# A nanobody against 5-hydroxyisourate hydrolase

The target, 5-hydroxyisourate hydrolase: MSTETTASVSTHILDTSLGRPAEGVAISLSARAGRDARWEALGGSATDADGRCKDLPALPEGTTHVRLDFETEAYFLKPKKQNNQQAEAQQDAPANRDSGASGAFFPEVAITFAVTPGEHYHVPLLLNPFGYSVYRGS

The starting nanobody: QVQLVESGGGLVRPGGSLRLSCAASGSLSGIISMGWYRQAPGKQRELVARIRSNGYTEYADSVKGRFTISRDNAKNAVYLQMNSLKPEDTAVYYCNALILRDDLEQYWGQGTQVTVSS

Structure prediction before any mutation:
Amino acid sequence: MSTETTASVSTHILDTSLGRPAEGVAISLSARAGRDARWEALGGSATDADGRCKDLPALPEGTTHVRLDFETEAYFLKPKKQNNQQAEAQQDAPANRDSGASGAFFPEVAITFAVTPGEHYHVPLLLNPFGYSVYRGS
Amino acid sequence: QVQLVESGGGLVRPGGSLRLSCAASGSLSGIISMGWYRQAPGKQRELVARIRSNGYTEYADSVKGRFTISRDNAKNAVYLQMNSLKPEDTAVYYCNALILRDDLEQYWGQGTQVTVSS
């Protein structure tokens, strides 16, 4: 019986409005085996203080496409710590206040990409209230 | 690694101008943007302006029309031309670079003080 390798995925979220990692962003991972297959939800994780997820689920064998769903609304609405205010309670970021009464403009970000078995995909998200950028790392 | 060195800060009257410079040294392979953030006392750090490797620029709403970011690719330097300065522009201005290799890396300069006061 032959053994096939699977692709792997990592991500990193930077809040570019503040120039710092985005902590506490929930991330869901989905996979599918073929262009026309249904998405299989694999579970998720949340970003740590460095803006990273350490415990995203492994991809199933045969996965050809991956989807990351970033739950950004709660992040934009939560108070945030400031570097120069040690021991203070978290404060609202300016971006969260600019979201208005209707919530965040980007309540979620969904990114779909193709994968090849045996390769690793580092896919950071650069995030602010007015826009986002997604890149594949080398 | 990458080092960023700012210059050009100082004291200026309202309505005046300053030009900030940031020189980058070290390997810039994988660079995706350079730019400027500022932090006033007791305030949260905020983006001022950013220029991406493809030339696309972004500005905070509070500085649009007054500040211009530019880049000299030959010197690996970025500049912030600040016109029509206001007291609310008073802050420490930090150069920032984002580089994506195997990982996303962020680099900061030491900061340069800009003070706008009569």

The target's site combines strand residues, including His12, Leu14, His122 and Leu126, with loops around Thr16 and Tyr135. The binder's framework lies along target Thr16 to Gly19, and its CDR3 loop reaches the strands and C-terminal tail. Numbering is sequential along each chain, with no antibody scheme.

All structures and binding effects here come from computation, not experiment. Each variant is built on and compared with the reference, the best design up to that point.

## CDR3 and the strands around target His12

What does tyrosine in place of the binder's Leu104, in CDR3, do? It is predicted to boost binding, and becomes the reference. Leucine rests against target His12, Leu14 and Pro124. Tyrosine gives up Pro124 but reaches Ile13 and Leu126, and hydrogen-bonds to His12, the Ile13 backbone and, through its own backbone, Tyr135. A large ring with a polar group seems to suit this partly greasy, partly polar patch.

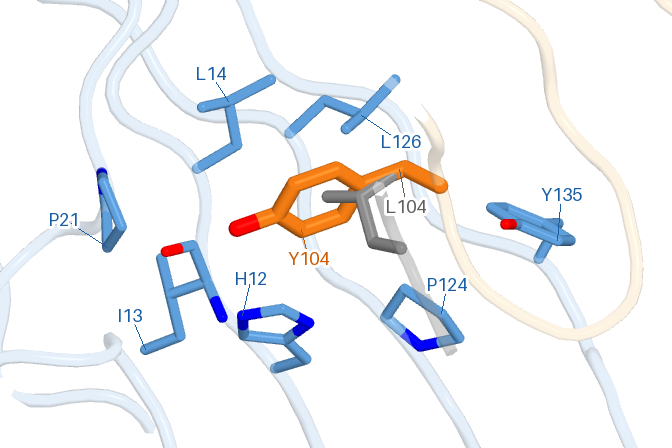
Tyrosine in place of Leu104 near target His12, Ile13 and Leu14, with the old side chain gray, the new one orange and target residues blue. The close-ups each come from a single predicted structure, whose polar contacts are dashed; the discussion ignores those that don't recur across predictions.

How about tryptophan in place of Tyr104, with lysine in place of Arg101? This variant is a far poorer predicted binder, and is dropped. The nanobody docks differently, with tryptophan against target His12, Ile13, Leu14 and Pro21 but not Leu126. Arginine only grazes target Tyr135 and Gly137, and lysine finds no lasting partner. Either mutation could be responsible.

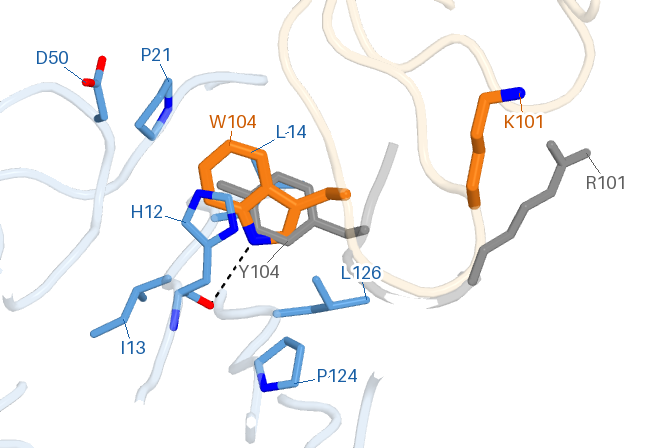
Tryptophan in place of Tyr104 and lysine in place of Arg101, with target His12, Leu14 and Pro21.

Suppose we put isoleucine in place of Tyr104 and serine in place of Asp102? Predicted binding is essentially unchanged, and the reference stays. Isoleucine touches only target Pro124 and Leu126, and serine keeps just a backbone hydrogen bond to Ser138. New contacts elsewhere may compensate: binder Ile32 meets target Leu126 and Tyr135, and binder Arg52 bonds to Ser133.

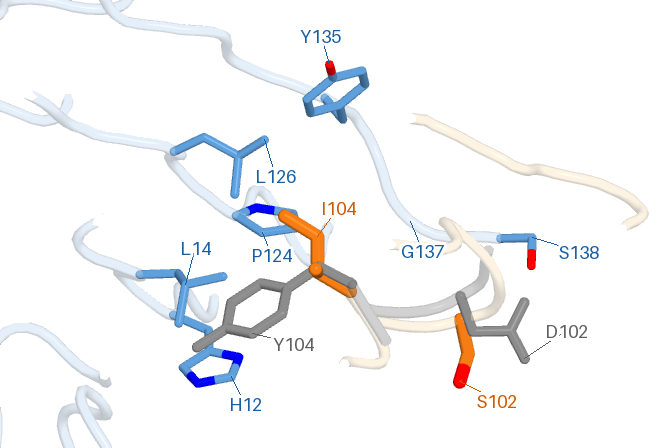
Isoleucine in place of Tyr104 and serine in place of Asp102, with target Pro124, Leu126 and Ser138.

What of tryptophan in place of Tyr104, glycine in place of Asp102 and, in CDR1, leucine in place of Ile31? The modelled interface improves, and all three enter the reference. Tryptophan covers the same target residues as tyrosine plus Pro21, and bonds to the His12 backbone. Glycine preserves the backbone pairing with target Ser138, while neither residue at 31 holds a contact. The broader ring plausibly helps, though the credit cannot be divided.

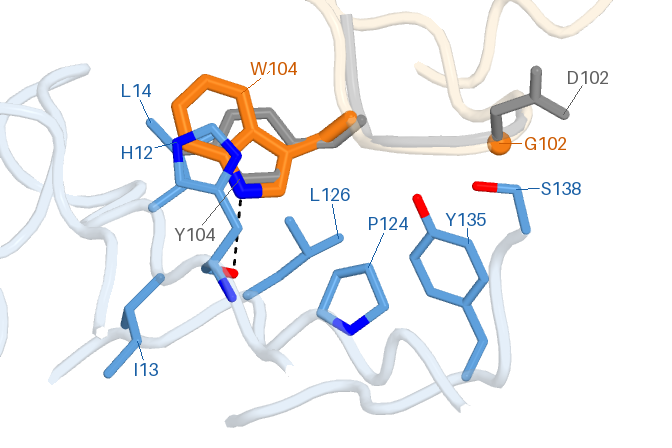
Tryptophan in place of Tyr104 and glycine in place of Asp102, with target His12, Leu14 and Ser138.

And phenylalanine in place of Leu100, with leucine in place of Trp104? The pair underperforms badly in silico and is discarded. Position 100 trades target Leu126 for Pro124, Arg136 and Gly137, keeping Tyr135. Leucine at 104 reaches only Pro124 and Leu126, vacating the His12 to Leu14 strand, which looks like the costlier change.

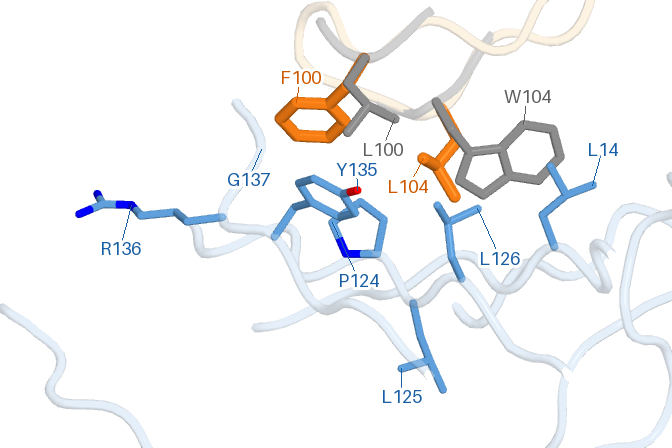
Leucine in place of Trp104 and phenylalanine in place of Leu100, with target Pro124, Leu126 and Tyr135.

## CDR3 along target His122 and the tail

Within CDR3, what follows from isoleucine in place of both Leu98 and Arg101, and glutamate in place of Asp103? The combination is computed to be unfavorable and is not kept. Aspartate hydrogen-bonds to target His12 and His122 and forms a salt bridge with target Arg52. In the altered pose, glutamate merely brushes His122 and Tyr135, so the right charge may not be enough. Ile98 adds target Arg20 and Pro21 to Leu14, while Ile101 has no stable contact.

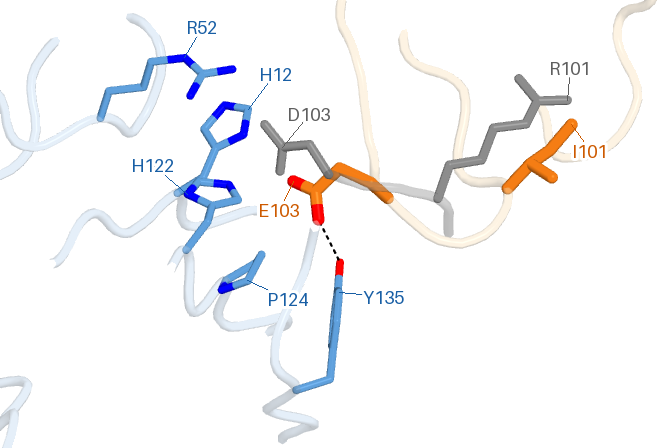
Glutamate in place of Asp103 and isoleucine in place of Arg101, with target His12, Arg52 and His122.

What if those positions take alanine in place of Leu98, tyrosine in place of Arg101 and serine in place of Asp103? This is predicted to diminish binding sharply, so the reference stands. No reliable docking emerges, and new contacts cannot be read. We can infer that alanine offers target Leu14 less surface, and serine lacks the charge to pair with target Arg52.

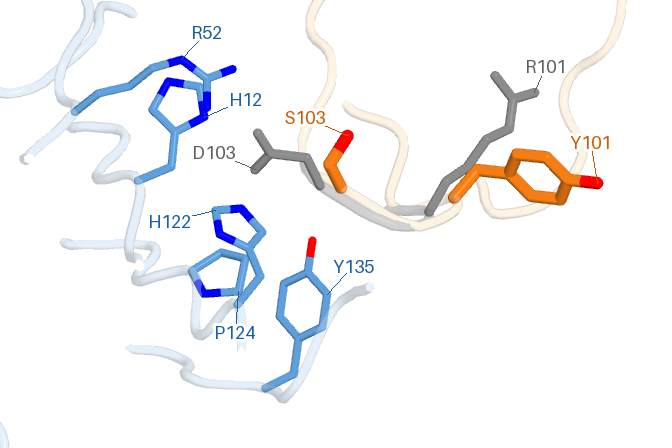
Serine in place of Asp103 and tyrosine in place of Arg101, laid onto the earlier design's pose near target His12, Arg52 and His122.

How does CDR2 tyrosine in place of Arg50 fare, alongside isoleucine in place of Leu100 and serine in place of Gly102? The modelled interface deteriorates severely, and none is retained. Arginine's hydrogen bond to the target's Thr16 backbone goes unreplaced. Isoleucine keeps target Tyr135 but loses Leu126, and serine only skims the tail, without glycine's pairing to Ser138. All three positions lose something, so no single cause stands out.

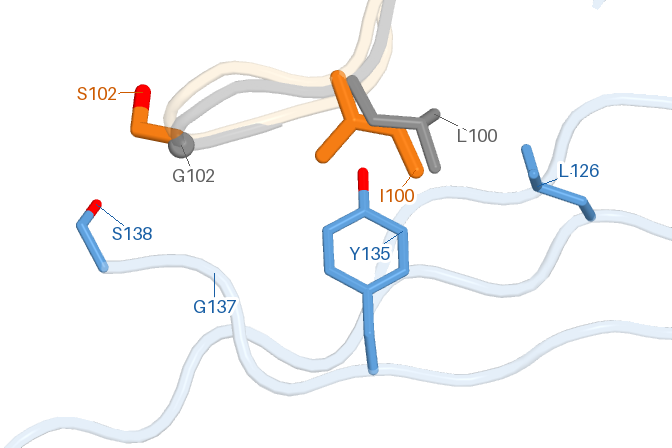
Serine in place of Gly102 and isoleucine in place of Leu100, with target Leu126, Tyr135 and Ser138.

What happens with lysine in place of Leu98 and serine in place of Gly102? We get a much poorer predicted binder, which is set aside. Its placement is too uncertain to show contacts. Lysine would bring a charge to where leucine meets the target's nonpolar Leu14. That is a plausible culprit, since serine at 102 also appears in an earlier variant that matches its reference.

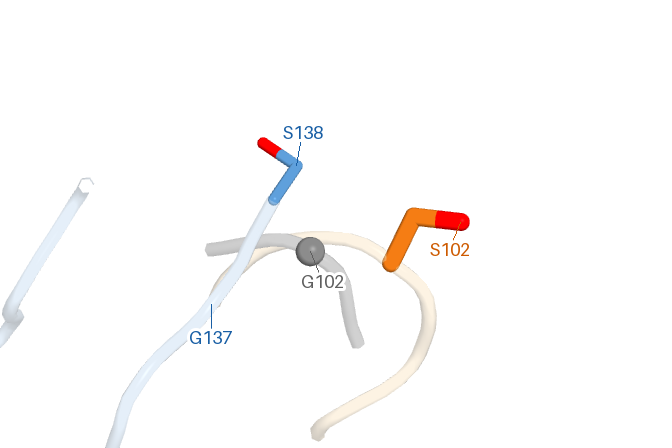
Serine in place of Gly102, laid onto the earlier design's pose beside target Gly137 and Ser138.

What about proline in place of Leu100 and arginine in place of Asp103? These are computed to be strongly unfavorable and go no further. The model settles on no convincing arrangement. Proline may distort the loop where leucine meets target Leu126 and Tyr135, and arginine would turn the attraction to target Arg52 into repulsion.

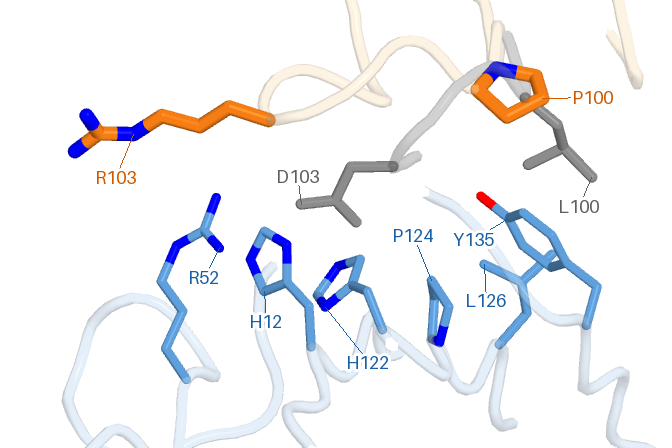
Arginine in place of Asp103 and proline in place of Leu100, laid onto the earlier design's pose near target Arg52, His122 and Tyr135.

## CDR2 and the nonpolar face of CDR3

What comes of glutamate in place of the binder's own Arg52, in CDR2, with phenylalanine in place of Leu100? This variant outperforms the reference in silico and replaces it. Neither residue at 52 keeps a target contact. Phenylalanine lies against target Pro124, Tyr135 and Gly137, and binder Ile32 and Leu98 take over Leu126. This fuller nonpolar cover may outweigh two lost hydrogen bonds, binder Arg50 to Thr16 and binder Trp104 to Tyr135, though an indirect effect of glutamate remains possible.

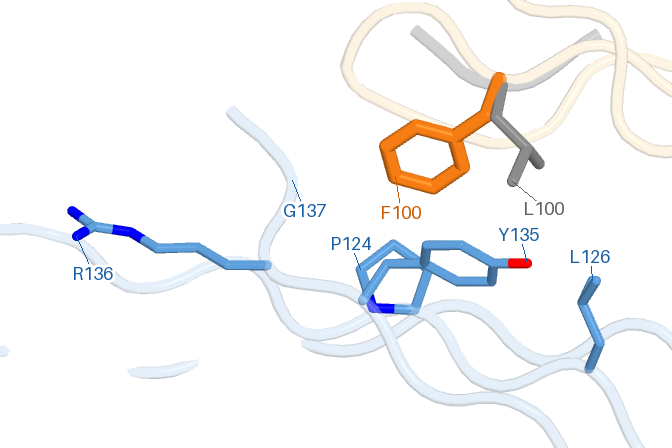
Phenylalanine in place of Leu100, with target Pro124, Tyr135 and Gly137.

And isoleucine in place of Glu58 in CDR2, with lysine in place of Gln106 in CDR3? The modelled interface deteriorates greatly, and both are rejected. Isoleucine cannot reproduce glutamate's hydrogen bond to target Asn128. Lysine still touches target Leu14 and Gly19 but loses glutamine's bond to the Gly19 backbone. Framework Arg45 also lets go of the target's Leu18 and Gly19 backbone, suggesting that this whole polar edge loosens.

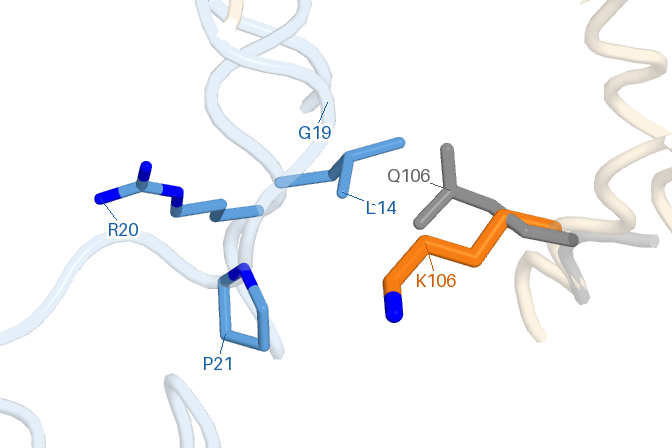
Lysine in place of Gln106, with target Leu14, Gly19 and Arg20.

What is the effect of tyrosine in place of Phe100, alone? It is predicted to diminish binding, so phenylalanine stays. The ring still meets target Pro124 and Tyr135, losing Gly137 while gaining a hydrogen bond to the Arg136 backbone. A hydroxyl must shed water to enter an interface, and the new bond may not repay that cost.

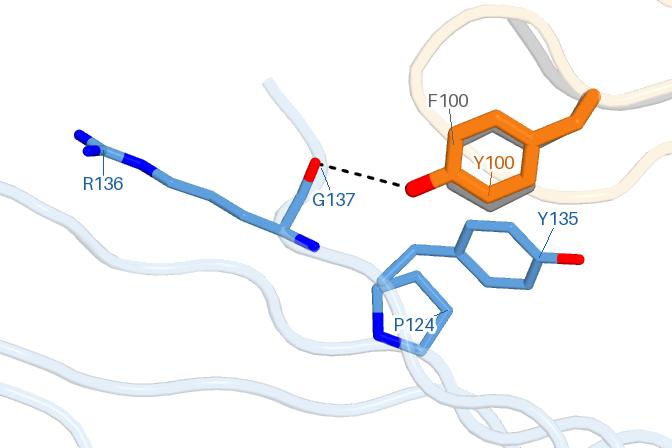
Tyrosine in place of Phe100, with target Pro124, Tyr135 and Arg136.

What does leucine in place of Trp104 do by itself? It underperforms by a wide margin in silico, and tryptophan remains. Leucine touches target Pro124 and Leu126, abandoning His12, Ile13, Leu14, Pro21 and the backbone hydrogen bond. This isolates the value of tryptophan, and suggests that its removal explains the earlier result with phenylalanine at 100 and leucine at 104.

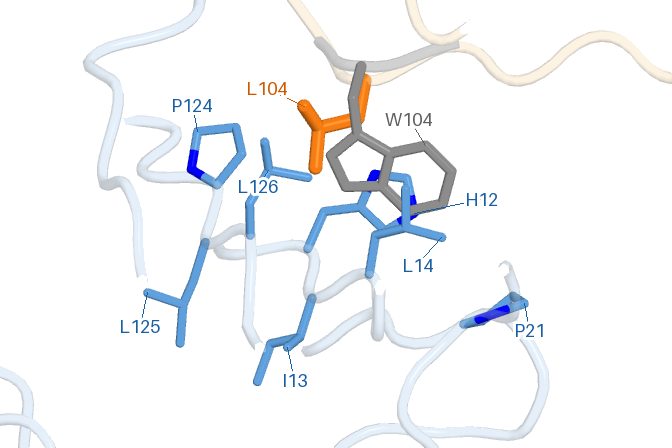
Leucine in place of Trp104, with target His12, Leu14, Pro124 and Leu126.

How do glycine in place of Leu98 and alanine in place of Gly102 compare? They make a far poorer predicted binder, leaving the reference unchanged. Alanine keeps the backbone pairing with target Ser138. Glycine loses target Leu14 and Leu126, and binder Ile32 also leaves Leu126, so the missing leucine is the likelier cause.

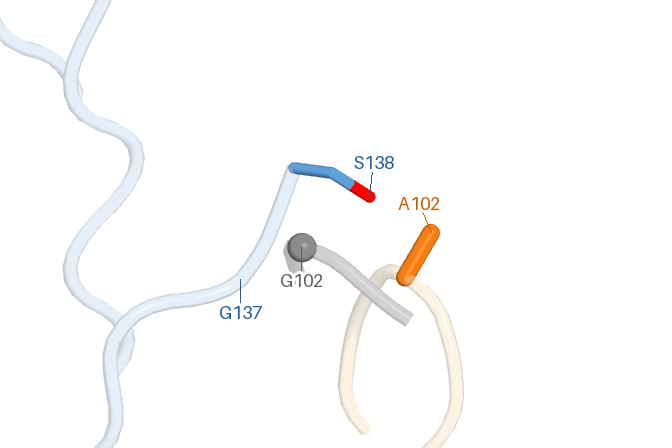
Alanine in place of Gly102, beside target Gly137 and Ser138.

## The whole interface

The best design carries Leu31, Glu52, Phe100, Gly102 and Trp104. It is a far better predicted binder than the start, with a confidently modelled interface.

Its sequence: QVQLVESGGGLVRPGGSLRLSCAASGSLSGLISMGWYRQAPGKQRELVARIESNGYTEYADSVKGRFTISRDNAKNAVYLQMNSLKPEDTAVYYCNALIFRGDWEQYWGQGTQVTVSS

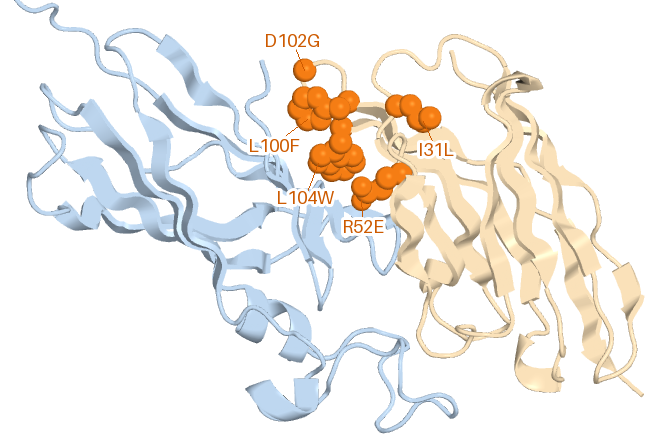
The final complex, with the target pale blue, the binder pale orange and side chains that differ from the start as orange spheres.

So what does this target want? The predictions favor a large aromatic at binder position 104, spanning target His12 to Leu14, Pro21 and Leu126. They prefer phenylalanine to tyrosine at 100, against target Pro124 and Tyr135. Evidence from combined mutations supports leucine at 98 over target Leu14 and Leu126, and a short acid at 103 facing target His12, His122 and Arg52.

Around this core, the favored design uses the backbone of 102 to pair with target Ser138, Glu58 to bond with target Asn128, and Gln106 with framework Tyr37, Arg45 and Leu47 to hold the backbone of target Thr16 to Gly19. Binder Arg101 hardly contacts the target, yet each variant replacing it shifts or loses the pose, always alongside other mutations.

The predictions argue most directly against leucine at 104 and a hydroxyl on the ring at 100. More tentatively, they advise against a tiny or charged residue at 98, proline at 100, a longer, neutral or positive side chain at 103, and giving up the hydrogen bonds at 58 and 106.